Interviewer: The target is a response regulatory domain-containing protein from Sphingomonadaceae: MSDALENKHVLIVEDEYFIASDLKKSLAAKGAHIVGPVGDLVGGLRLADSERVDAAILDVNLGGSNSYPLADRLAEREVPHIFVTGYDGWSMPEQYQHTPRISKPFCVTQVIKMIEDLFETGSP

The starting design is a 94-residue minibinder: SRLPRLFARALEDLVRRMAAARERDPELFRRLYVAIRRLFKEISPEGWRLKDSEDPEDRELFRRLGRVFHHYNARVFRNVMLFRAFMARRRAAQ

How does it sit?

Designer: Its second and third helices surround the target's Tyr17 and Phe18 and reach the loops around Asp15 and Pro105. All structures and outcomes here are computed, and none has been measured.

Interviewer: The binder's Phe69 rests on the target's Phe18 and Ile19. How does F69M compare?

Designer: It probably underperforms the start by far. No reliable pose emerges, suggesting that flexible methionine cannot replace a broad ring here.

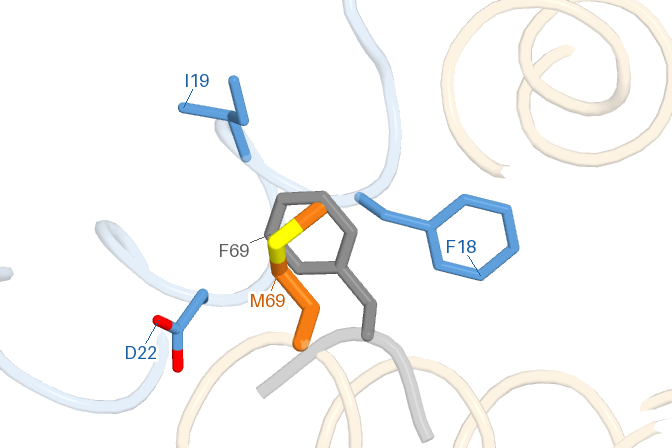
F69M beside the target's Phe18, Ile19 and Asp22, with the old side chain gray, the new one orange and target residues blue. Only one of the repeated predictions is pictured each time, with dashes for its possible hydrogen bonds; only those that persist from model to model count as bonds in the text.

Interviewer: How does G47L/L82R change affinity? Gly47 grazes the target's Tyr17, and Leu82 has no stable contact.

Designer: It probably raises it, making this the running best. Leu47 covers the target's Tyr17 and Phe18, while Arg82 has no steady partner. Added hydrophobic burial is plausible, though neither mutation is tested alone.

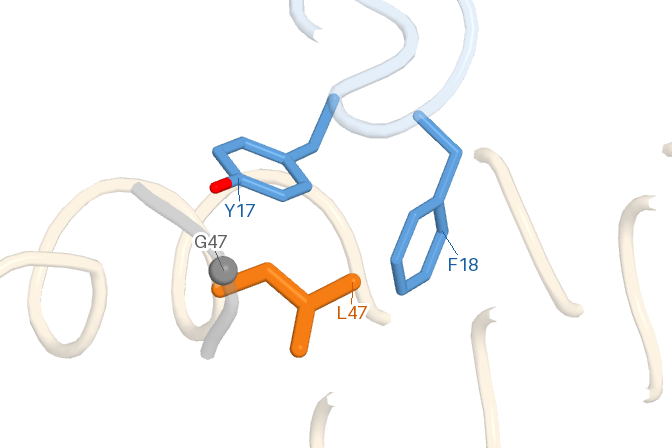
G47L beside the target's Tyr17 and Phe18.

Interviewer: Phe40 touches the target's Phe18, and Arg84 hydrogen-bonds to its Ser103. Does F40W/R84Y damage the interface?

Designer: No, predicted binding holds, and the running best stays. Trp40 keeps the Phe18 contact, while Tyr84 only brushes the target. New contacts from the binder's Tyr33 and Arg37 may compensate.

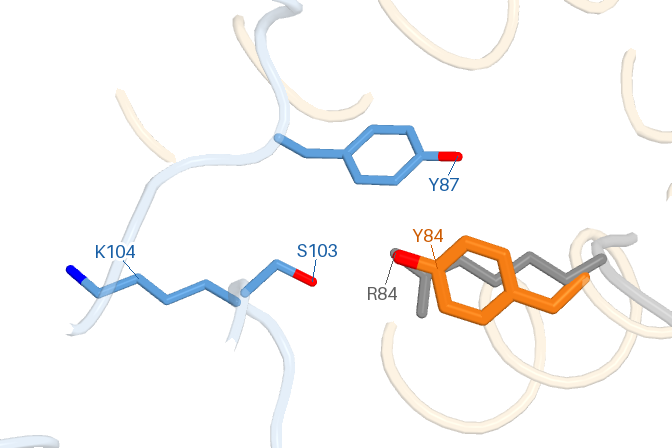
R84Y beside the target's Tyr87, Ser103 and Lys104.

Interviewer: Would K51D/F69M bind weaker or stronger? Lys51 lies against the target's Tyr17, and Phe69 against its Phe18 and Ile19.

Designer: Much weaker, the prediction says. Asp51 hydrogen-bonds to Tyr17, but Met69 loses Ile19, the pose shifts, and the binder's Trp48 sheds contacts. The earlier result makes methionine the main suspect.

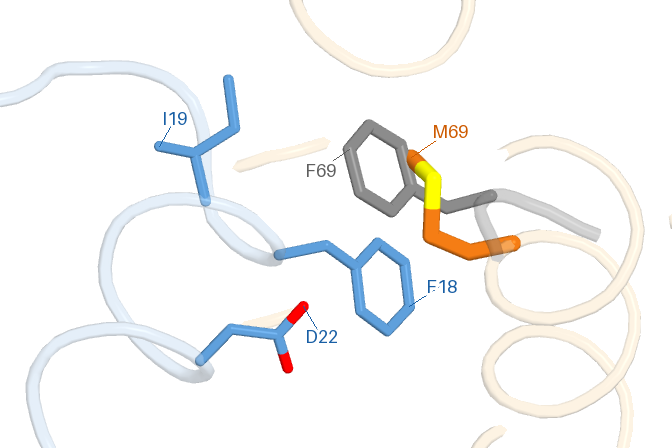
F69M beside the target's Phe18, Ile19 and Asp22.

Interviewer: Lys41 forms salt bridges with the target's Asp15 and Glu16, and Leu65 meets its Phe18. What does K41R/L65A do to the grip?

Designer: It is predicted to weaken it. Arg41 bridges only to Asp15 and nears the target's positive Lys104, while little Ala65 hardly reaches Phe18. Either could be responsible.

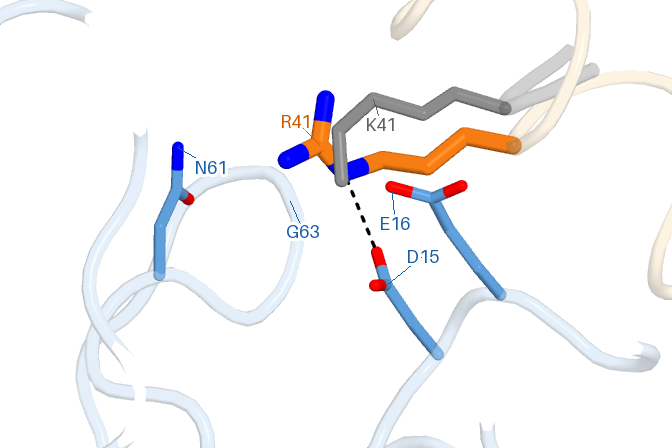
K41R beside the target's Asp15, Glu16 and Asn61.

Interviewer: Is K41F, replacing that same bridging lysine, tolerated?

Designer: No, predicted affinity falls sharply, with no trustworthy pose. An uncharged ring presumably leaves the target's acidic pair without its partner.

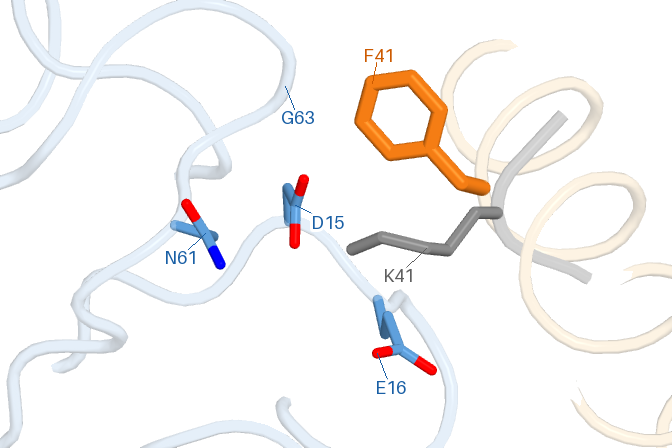
K41F beside the target's Asp15, Glu16 and Asn61.

Interviewer: Evaluate K41Y/F62Y, which changes that lysine and Phe62, a contact for the target's Tyr17.

Designer: It probably falls far below the running best, and the pose is unresolved. Losing the positive charge could suffice, so Tyr62's effect is unknown.

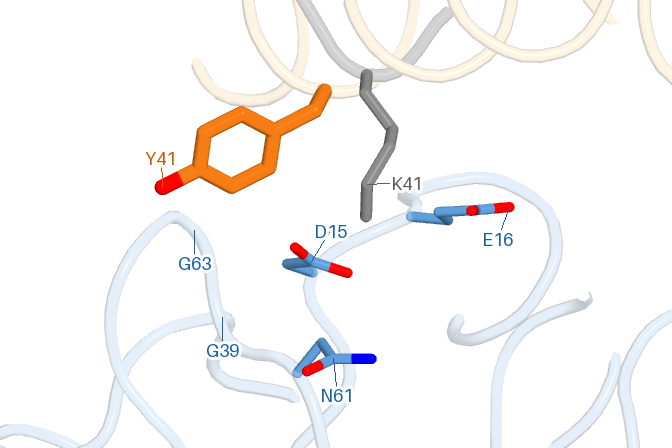
K41Y beside the target's Asp15, Glu16 and Asn61.

Interviewer: Lys51 touches the target's Tyr17, and Val76 its Pro105. How does K51N/V76S affect affinity?

Designer: It probably lowers it. Both contacts survive and Asn51 adds a hydrogen bond, but the binder's Trp48 loses several contacts. That also happens in the Asp51 mutant, so a short polar residue here may unsettle the tryptophan.

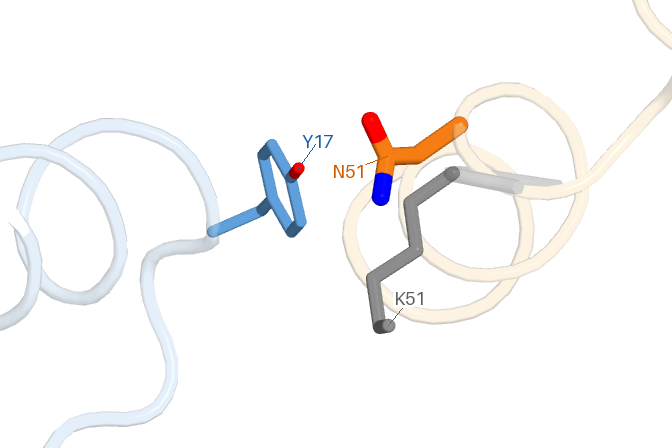
K51N beside the target's Tyr17, with the old binder laid onto the new pose.

Interviewer: Does P45K/F69W harm the interface? Pro45 has no regular partner, and Phe69 sits on the target's Phe18 and Ile19.

Designer: No, binding likely benefits, and this becomes the running best. Trp69 keeps both contacts, Lys45 makes no lasting one, and the binder's Val34 reaches the target's Tyr87. The larger ring may fit better, or removing proline may steady the helix.

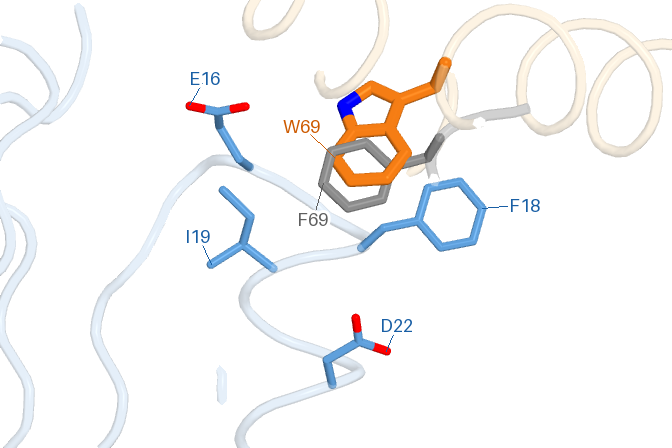
F69W beside the target's Phe18, Ile19 and Asp22.

Interviewer: The binder's Met18, in its first helix, lies outside the interface. Is M18L weaker or stronger?

Designer: Probably neither, so it is not kept. Leucine is similarly hydrophobic and also stays off the target.

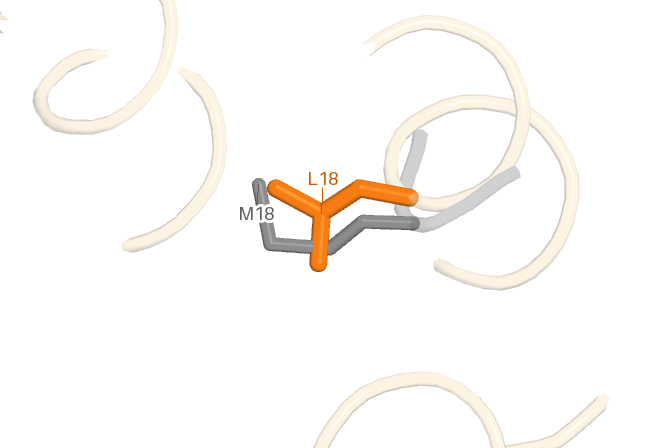
M18L, with no target residue close enough to draw.

Interviewer: Phe29, in the second helix, also lacks a steady target contact. Does F29H loosen or tighten the grip?

Designer: It tightens the modelled grip, giving a new running best. His29 stays off the target, while the binder's Arg84 gains a hydrogen bond to the target's Ser103. Any effect seems indirect, and the contacts don't reveal how.

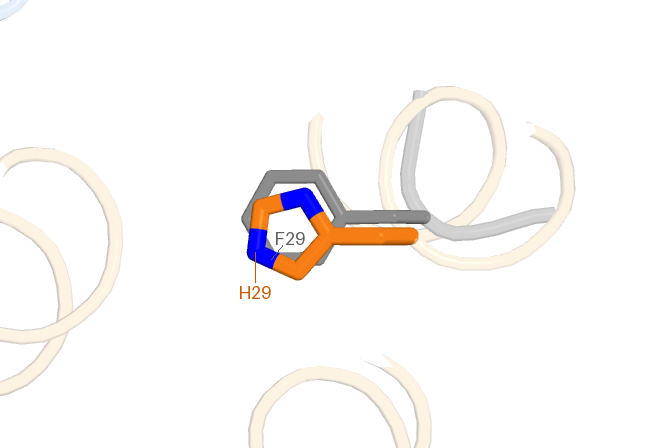
F29H, with no target residue near enough to show.

Interviewer: Is S44N/W48V tolerated? Ser44 hydrogen-bonds to the target's Tyr17 backbone. Trp48 bonds to its Asp15 backbone and covers Tyr17, Pro37 and Val38.

Designer: No, predicted affinity drops. Asn44 bonds to both backbone sites, but Val48 loses steady contact. Valine is probably too short to span that surface.

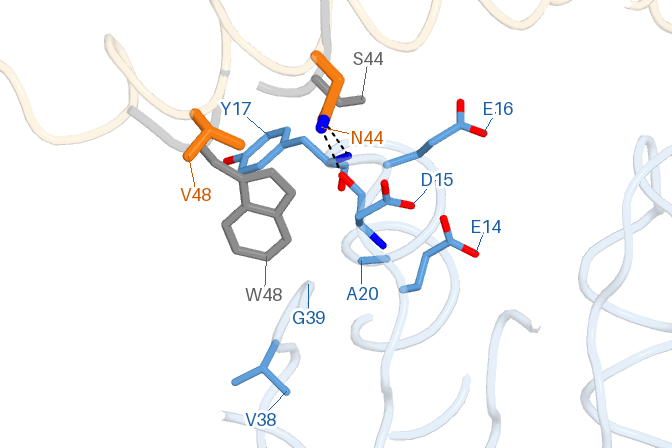
S44N/W48V beside the target's Asp15, Glu16, Tyr17 and Val38.

Interviewer: Lys41 now bridges to the target's Asp15 and Asp59. Arg84 bridges to its Asp88 and hydrogen-bonds along Ser103 to Pro105. How does K41R/R84Y compare?

Designer: It probably trails the running best. Arg41 loses Asp59, and Tyr84 merely skims the target. Tyr84 is tolerated in the earlier mutant, but now displaces a richer network, so both mutations may cost something.

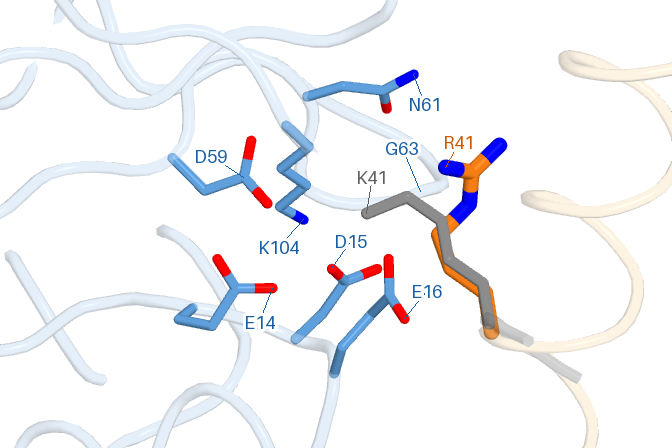
K41R beside the target's Asp15, Asp59, Asn61 and Lys104.

Interviewer: What does F62R/R84Q do to affinity? Phe62 lies on the target's Tyr17 and Phe18, and Arg84 holds that network.

Designer: It probably lowers it greatly. Neither new residue keeps a stable contact. Charged arginine likely suits the aromatic patch poorly, and shorter, neutral glutamine cannot form a salt bridge.

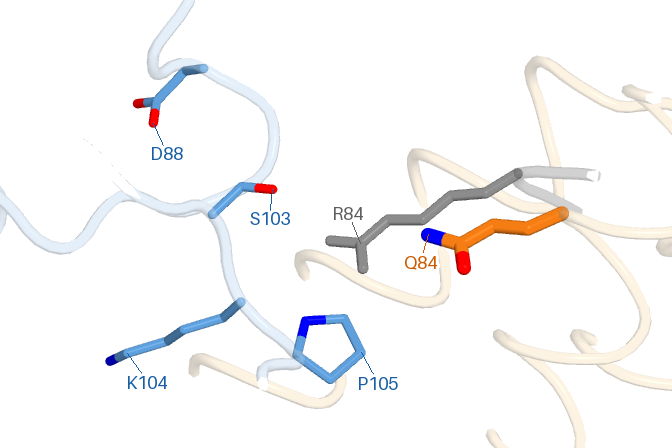
R84Q beside the target's Asp88, Ser103, Lys104 and Pro105.

Interviewer: Glu27 is outside the interface, and His70 touches the target's Phe18. Does E27R/H70L hurt?

Designer: No, binding likely holds, though the running best stays. Arg27 remains off the target and Leu70 still meets Phe18, so that contact apparently doesn't need histidine.

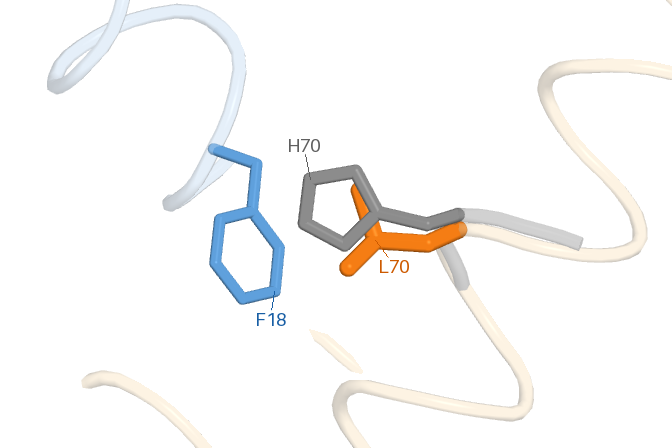
H70L beside the target's Phe18.

Interviewer: Leu47 covers the target's Tyr17 and Phe18. Would L47F bind weaker or stronger?

Designer: Roughly equally, by prediction, so leucine stays. Phe47 covers the same rings, suggesting either hydrophobic side chain serves.

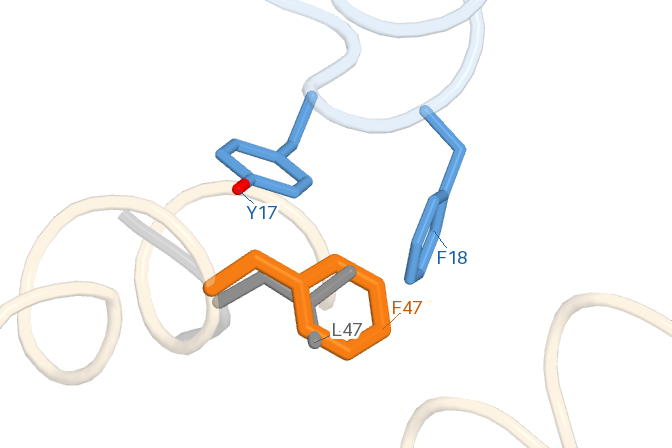
L47F beside the target's Tyr17 and Phe18.

Interviewer: Phe77 spans the target's Pro105, Phe106 and Cys107, and Arg84 ties its Asp88 to that loop. Does F77L/R84K weaken or strengthen the grip?

Designer: It is expected to weaken it. Leu77 keeps only Pro105, which Lys84 scarcely reaches, and the binder's Tyr33 loses its backbone bonds. Leucine offers less surface, and lysine probably cannot reproduce arginine's multiple hydrogen bonds.

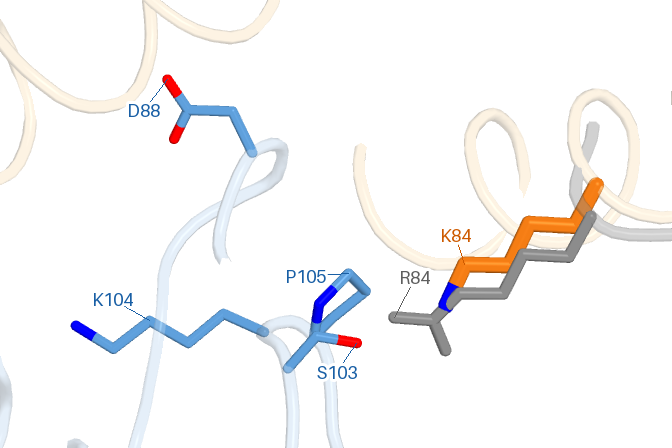
R84K beside the target's Asp88, Ser103, Lys104 and Pro105.

Interviewer: Which design is best overall?

Designer: The one carrying F29H/P45K/G47L/F69W/L82R, with a confidently modelled interface and far better predicted binding than the start: SRLPRLFARALEDLVRRMAAARERDPELHRRLYVAIRRLFKEISKELWRLKDSEDPEDRELFRRLGRVWHHYNARVFRNVMRFRAFMARRRAAQ

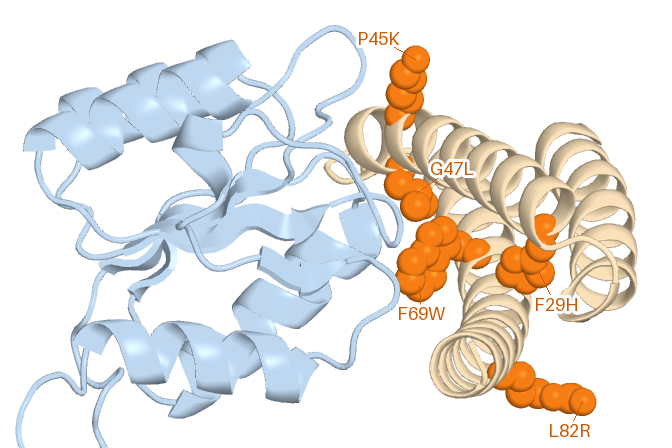
The final complex, with the target pale blue, the binder pale orange and side chains that differ from the start as orange spheres.

Interviewer: What does this target want from a binder?

Designer: The predictions favor hydrophobic cover for its Tyr17, Phe18 and Ile19: leucine or phenylalanine at binder position 47 and a large aromatic at 69, probably supported by Phe62 and Trp48. Its acidic patch around Asp15 prefers lysine at 41. Its Pro105 loop appears to suit Tyr33, Phe77 and Arg84, though the evidence there comes from contacts and paired mutations.

They most clearly disfavor methionine at 69 and aromatics at 41. With less certainty, they also argue against shrinking 48, 51 or 77, putting charge at 62, or replacing Arg84 once its network has formed.